Biochemist: The target is a TIGR01244 family sulfur transferase from Sphingomonadaceae, possibly just one domain of it, and the binder is a nanobody.

Target sequence: MHRQLDEKTLVNGQISPGDVPALKQLGVTLIVNNRPDGEDVGQPCGDEIEAAAKAAGIEYRHVPIARGMGPSDVEAMREAIHSTGDGKLFAFCRSGNRSALAWAVAKSEDGMSRDELNRLAGEAGFDLGPVAHLLRD

Starting nanobody: EVQLQASGGGLVQAGGSLRLSCAASRSLSEMEFPGWYRQAPGKQRELVASIFSDGRTYYPDSVKGRFAISRDNAENTVYLQMNSLKPEDTAVYYCNTMDRRGDFFWGQGTQVTVSS

What is the site like?

Structural biologist: It spans helices and loops, with basic target residues such as Arg67, Arg94 and Arg98, acidic Glu39 and Asp127, and a stretch from Gly129 to His133. All three CDRs reach it, as does the binder's framework Tyr37. Numbering is sequential along each chain, not an antibody scheme. Every structure and outcome here is computed, and none is measured in an assay.

Biochemist: What does the binder's arginine 101 to tyrosine do, in CDR3?

Structural biologist: It comes out behind the starting design in the prediction. Arg101 forms a salt bridge with the target's Asp40 and lies against Glu39 and Arg94, despite sharing the latter's charge. Tyrosine cannot keep that bridge, but the candidate has no reliable pose, so the cause is uncertain.

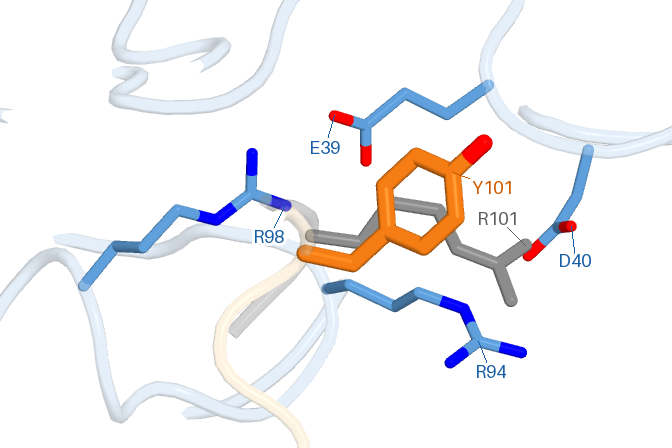
Arginine 101 to tyrosine near the target's Glu39, Asp40 and Arg94, with the old side chain gray, the new one orange and target residues blue. Only one of the repeated predictions is pictured each time, with dashes for its possible hydrogen bonds; the discussion ignores those that don't recur across predictions.

Biochemist: And serine 50 to histidine and tyrosine 58 to valine in CDR2, with aspartate 103 to leucine in CDR3?

Structural biologist: That is expected to be a much weaker binder. Ser50 grazes the target's Gly129, Tyr58 rests on Ala132, and Asp103 pairs with Arg94. Losing a ring and a charge partner may both hurt, but the pose is uncertain and the mutations cannot be separated.

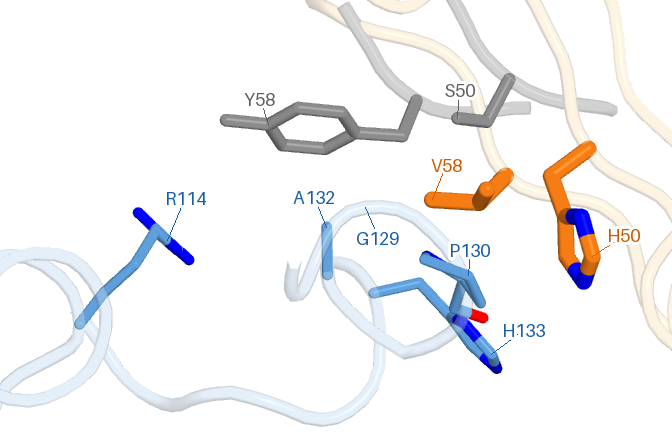
Tyrosine 58 to valine and serine 50 to histidine, with the target's Gly129, Ala132 and His133.

Biochemist: What about glycine 102 to arginine, in CDR3?

Structural biologist: It is predicted to destabilize the complex severely. The Gly102 backbone hydrogen-bonds to the target's Asn97. No dependable pose emerges, but I infer that this close approach leaves little room for a side chain.

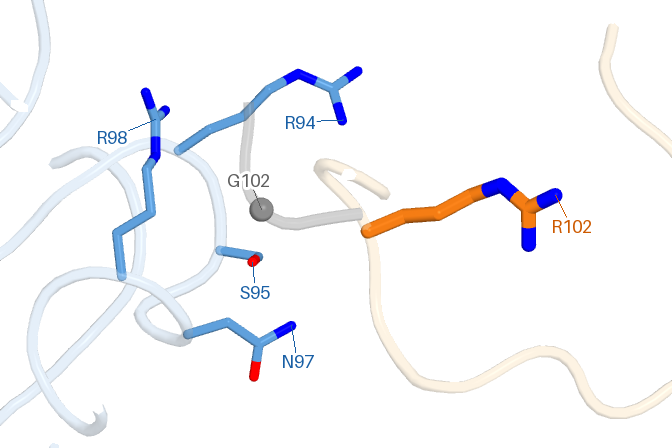
Glycine 102 to arginine, laid onto the earlier pose beside the target's Arg94, Asn97 and Arg98.

Biochemist: Serine 50 to threonine, by itself?

Structural biologist: The prediction puts it behind. Ser50 only brushes the target's Gly129, and the candidate cannot be placed confidently. An added methyl might crowd the spot, though so light a contact explains little.

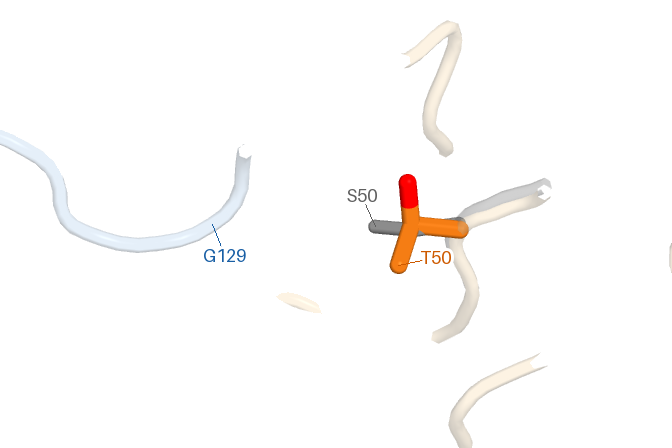
Serine 50 to threonine beside the target's Gly129.

Biochemist: How about phenylalanine 33 to leucine in CDR1, with aspartate 103 to serine?

Structural biologist: A far weaker binder is expected. Phe33 sits on the target's Pro130, which leucine could plausibly do too, whereas serine cannot replace the salt bridge to Arg94. I suspect position 103, but neither mutation is isolated and the pose is unresolved.

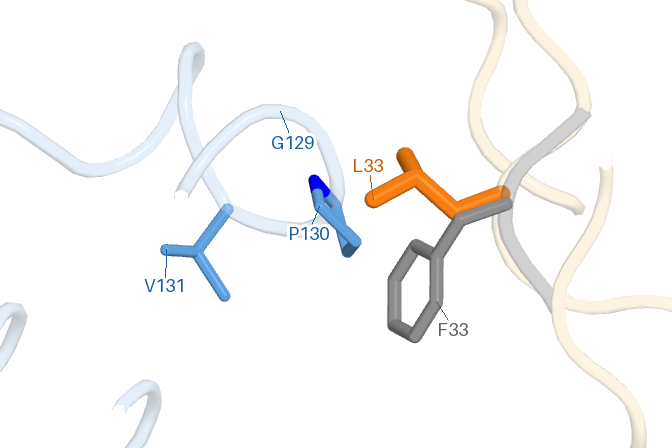
Phenylalanine 33 to leucine, overlaid on the earlier pose near the target's Gly129 and Pro130.

Biochemist: What happens with tyrosine 58 to asparagine?

Structural biologist: It is predicted to destabilize the complex. A small amide probably cannot cover the target's Ala132 as the ring does, although there is no trustworthy pose to check.

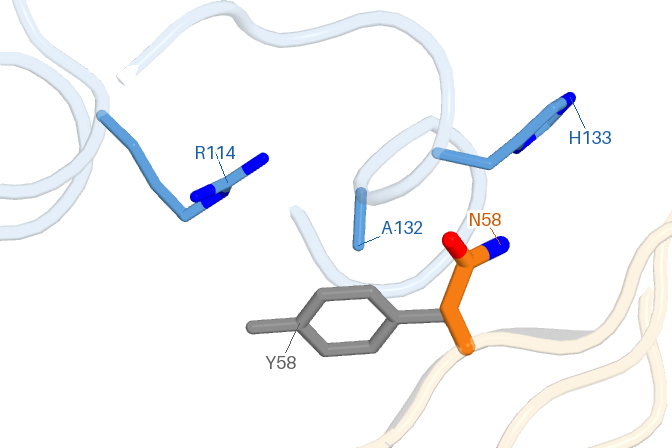
Tyrosine 58 to asparagine, placed on the earlier pose by the target's Arg114, Ala132 and His133.

Biochemist: And phenylalanine 52 to arginine with tyrosine 58 to arginine, both in CDR2?

Structural biologist: That candidate comes out far behind in the prediction, with no settled pose. Phe52 lies against the target's Pro130 and His133, and Tyr58 against Ala132. Flexible, charged chains are probably poor substitutes for flat rings on this largely uncharged patch.

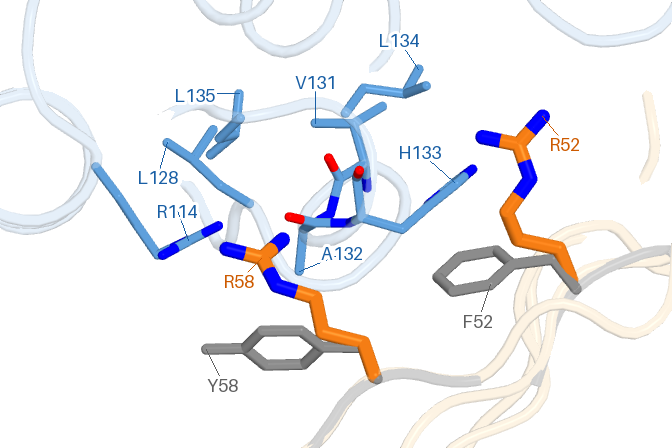
Phenylalanine 52 to arginine and tyrosine 58 to arginine, laid onto the earlier pose near the target's Arg114, Ala132 and His133.

Biochemist: What does phenylalanine 33 to valine do?

Structural biologist: The prediction has it about level, so the starting design remains the incumbent. Valine touches the target's Pro130 just as phenylalanine does, suggesting that this nonpolar contact needs no aromatic ring.

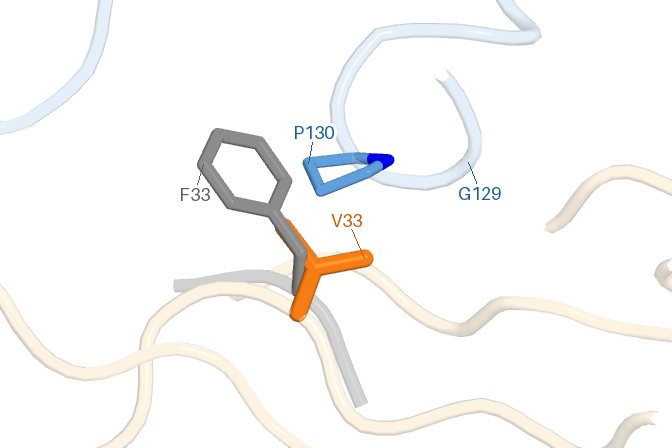
Phenylalanine 33 to valine beside the target's Gly129 and Pro130.

Biochemist: And phenylalanine 104 to methionine, in CDR3?

Structural biologist: It is predicted to stabilize the complex and becomes the incumbent. Phe104 touches the target's Asn97 and Pro130, while Met104 keeps only Pro130. A flexible nonpolar chain may fit the proline more comfortably, but the contacts alone do not explain the gain.

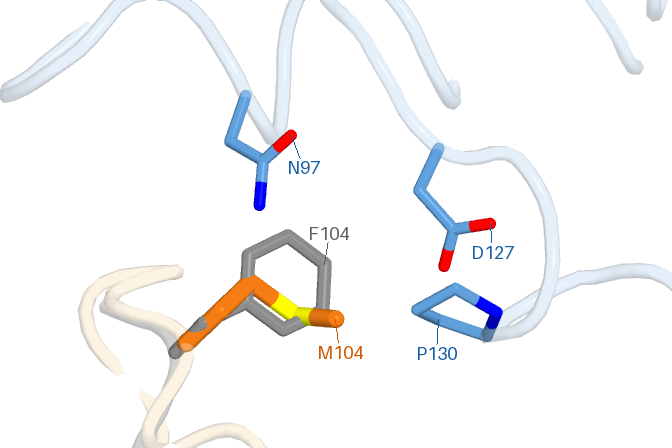
Phenylalanine 104 to methionine among the target's Asn97, Asp127 and Pro130.

Biochemist: With Met104 in place, what about tyrosine 58 to aspartate?

Structural biologist: It is expected to bind much more weakly. In the incumbent, Tyr58 spreads across the target's Arg114, Ala132 and His133. Aspartate might seem a partner for that arginine, but no convincing pose forms. Presumably the ring's breadth matters more.

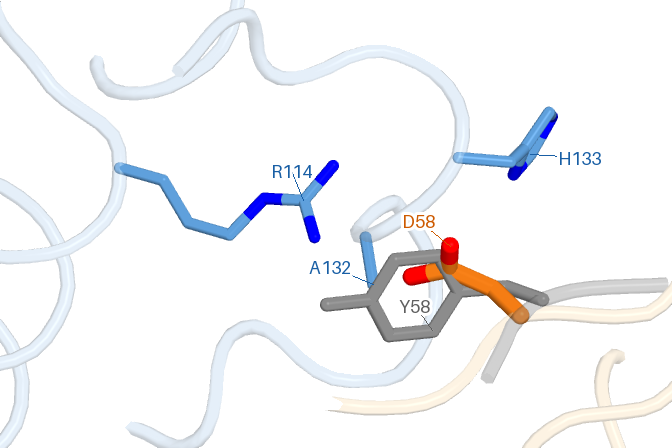
Tyrosine 58 to aspartate near the target's Arg114, Ala132 and His133.

Biochemist: And tyrosine 58 to arginine, alone?

Structural biologist: It also falls far behind in the prediction, again without a clear pose. Repulsion from the target's Arg114 may contribute, but amide, acid and base all lose here, so the missing ring is the likelier common cause.

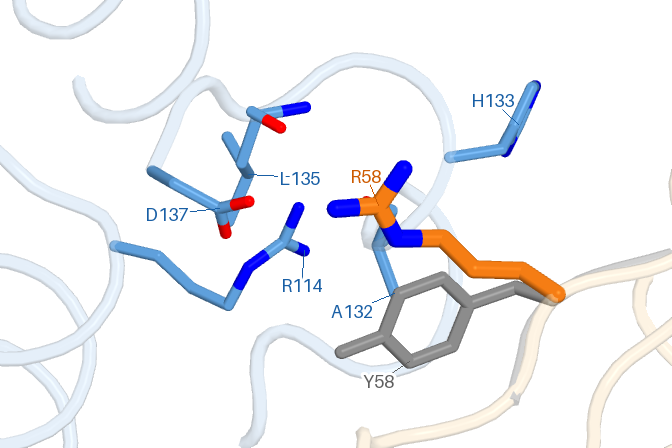
Tyrosine 58 to arginine, overlaid on the earlier pose by the target's Arg114, Ala132 and His133.

Biochemist: How does arginine 100 to phenylalanine fare, in CDR3?

Structural biologist: It is expected to be a stronger binder and takes over as incumbent. Arg100 sits close to the target's Arg67, positive against positive. Phe100 instead lies against Arg67 and Gly68 and keeps the backbone hydrogen bond to Arg98, while the binder's Phe33 gains contact with Gly129. The likely benefit is trading repulsion for a ring that an arginine can rest on.

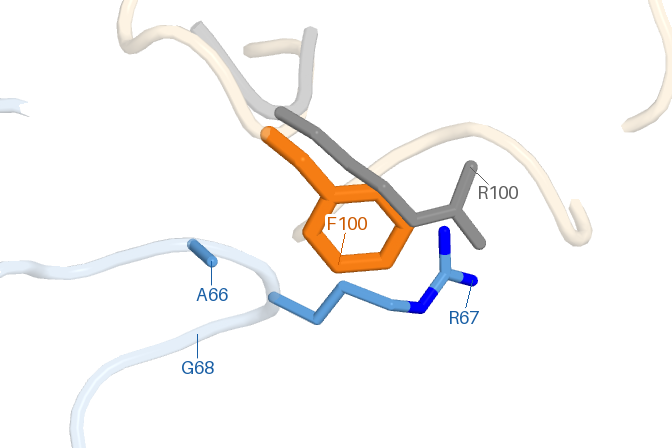
Arginine 100 to phenylalanine beside the target's Ala66, Arg67 and Gly68.

Biochemist: What about arginine 56 to histidine in CDR2, with glycine 102 to glutamate?

Structural biologist: Together they are predicted to destabilize the complex greatly. In the incumbent, Arg56 touches and hydrogen-bonds to the target's His133, and Gly102 bonds to Asn97. The new pose is unreliable and either mutation could be responsible, though large losses with both charges at 102 would fit a lack of space.

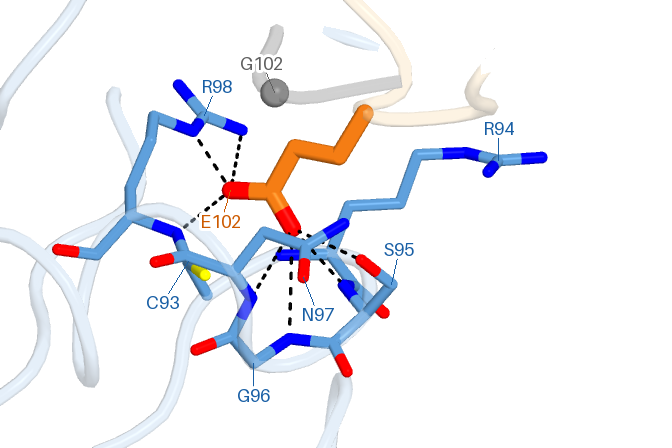
Glycine 102 to glutamate near the target's Arg94, Ser95, Asn97 and Arg98.

Biochemist: And phenylalanine 33 to tryptophan, phenylalanine 52 to histidine and arginine 101 to tyrosine?

Structural biologist: This candidate comes out behind in the prediction. Position 33 leaves the target's Gly129 and Pro130 to touch and hydrogen-bond to His133, while position 52 loses its hold on Pro130 and His133. Tyr101 keeps Glu39 and the backbone bond to Arg98, but loses Arg94 and the Asp40 salt bridge. Less coverage of Pro130 may be part of the cost.

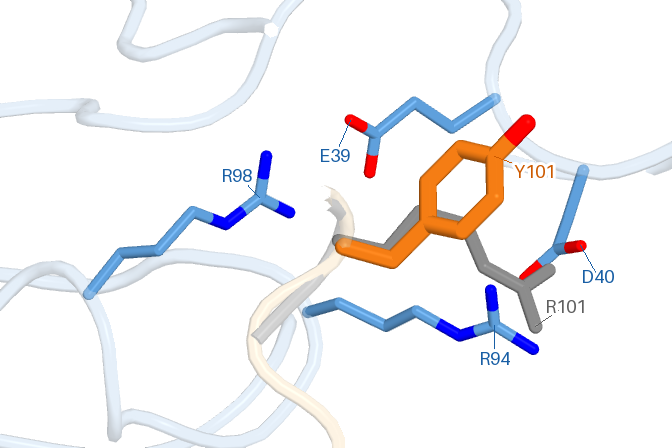
Arginine 101 to tyrosine with the target's Glu39, Asp40, Arg94 and Arg98.

Biochemist: What of phenylalanine 33 to tryptophan and arginine 101 to tyrosine, with proline 34 to histidine in CDR1?

Structural biologist: That set comes out ahead in the prediction, and all three mutations enter the incumbent. Trp33 stays on the target's Gly129 and Pro130. Tyr101 gives up the Asp40 bridge but retains Glu39, Arg94 and the Arg98 backbone bond, without the charge that opposed Arg94. Position 34 has no lasting target contact before or after.

Elsewhere, the binder's Leu47 reaches Gly129, Asp103 hydrogen-bonds to Ser95, and Met104 touches Asn97. Its Phe52 loses Pro130, Tyr58 loses Arg114, and Phe100 loses its backbone bond to Arg98. His34 might reshape CDR1, but no single mutation earns the credit, and Tyr101's value seems to depend on context.

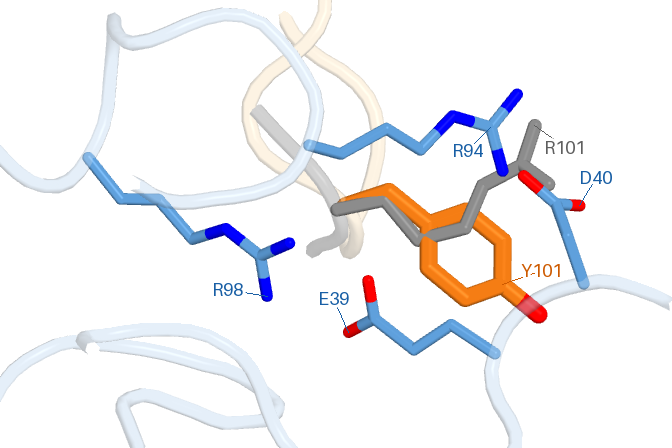
Arginine 101 to tyrosine among the target's Glu39, Asp40, Arg94 and Arg98.

Biochemist: From there, phenylalanine 52 to histidine with phenylalanine 100 to tyrosine?

Structural biologist: The pair is predicted to stabilize the complex, giving a new incumbent. His52 keeps the contact with the target's His133, and Tyr100 covers Gly68 as well as Arg67. The binder's Trp33 gains a hydrogen bond to the Gly129 backbone, Arg56 meets His133, and Tyr58 regains Arg114. Lost are Asp103's bond to Ser95, Met104's contact with Asn97 and Trp106's with Asp127. More polar rings may suit these spots, though their shares are unknown.

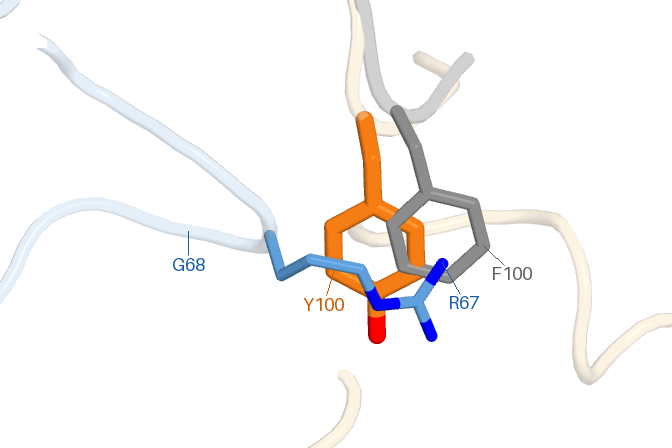
Phenylalanine 100 to tyrosine beside the target's Arg67 and Gly68.

Biochemist: What about arginine 56 to serine, tyrosine 100 to phenylalanine and tyrosine 101 to lysine?

Structural biologist: Predicted binding is essentially unchanged, and the incumbent stays. Ser56 still touches the target's His133, while Phe100 keeps Arg67 but loses Gly68. Lys101 retains the tyrosine's contacts, restores the Asp40 salt bridge and hydrogen-bonds to the Glu39 backbone. Gains and losses may cancel.

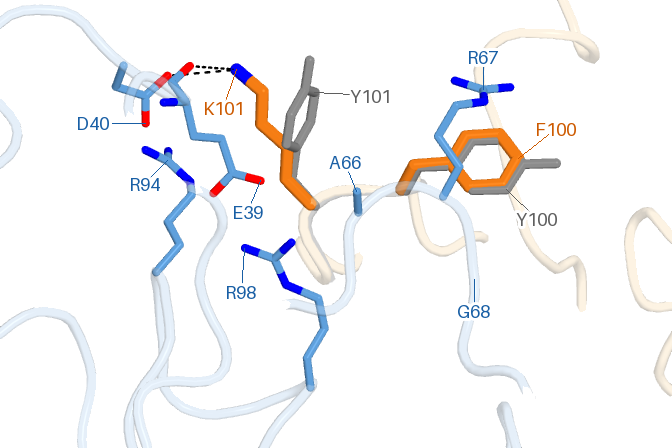
Tyrosine 101 to lysine and tyrosine 100 to phenylalanine, with the target's Glu39, Asp40, Arg67 and Gly68.

Biochemist: And asparagine 96 to valine, in CDR3?

Structural biologist: It comes out about even in the prediction and is not kept. Neither side chain holds a persistent contact with the target, which probably explains the indifference.

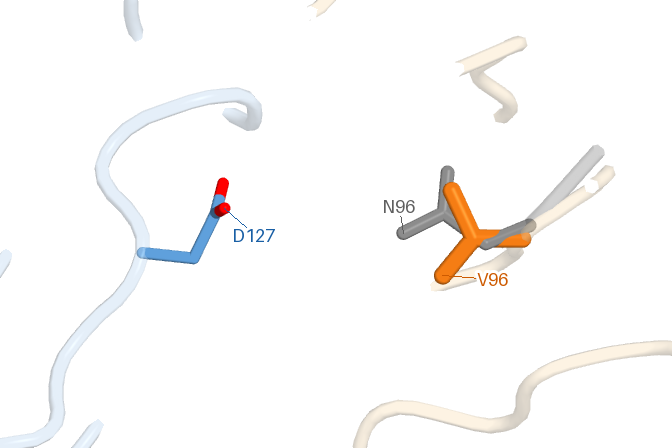
Asparagine 96 to valine near the target's Asp127.

Biochemist: Which design is best overall?

Structural biologist: The incumbent, carrying Trp33, His34, His52, Tyr100, Tyr101 and Met104. It is expected to be a far stronger binder than the start, and its interface is modelled with confidence.

Final sequence: EVQLQASGGGLVQAGGSLRLSCAASRSLSEMEWHGWYRQAPGKQRELVASIHSDGRTYYPDSVKGRFAISRDNAENTVYLQMNSLKPEDTAVYYCNTMDYYGDMFWGQGTQVTVSS

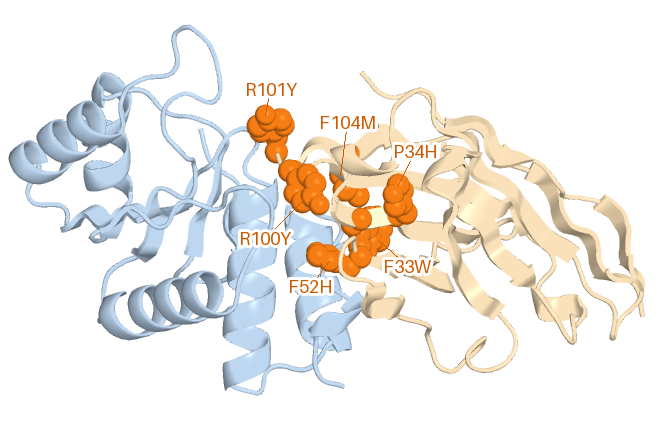
The whole final complex, with the target pale blue, the binder pale orange and side chains that differ from the start as orange spheres.

Biochemist: So what does this target want from a binder?

Structural biologist: The predictions favor nonpolar cover for the target's Pro130, supplied by the binder's Trp33, Met98 and Met104, with Met98 also touching Leu101. They favor rings at 52 against His133, at 58 across Arg114, Ala132 and His133, and at 100 against Arg67. Position 101, beside Glu39 and Arg94, takes tyrosine or lysine in the right company, and 56 appears tolerant of serine.

The polar anchors are the binder's Tyr37 to Asp127, Asp103 to Arg94, and the backbones of 101 and 102 to Arg98 and Asn97. The predictions argue against replacing Tyr58 or Gly102, enlarging Ser50, or putting a positive charge beside Arg67. Removing Asp103 also looks unfavorable, though that is seen only alongside other mutations.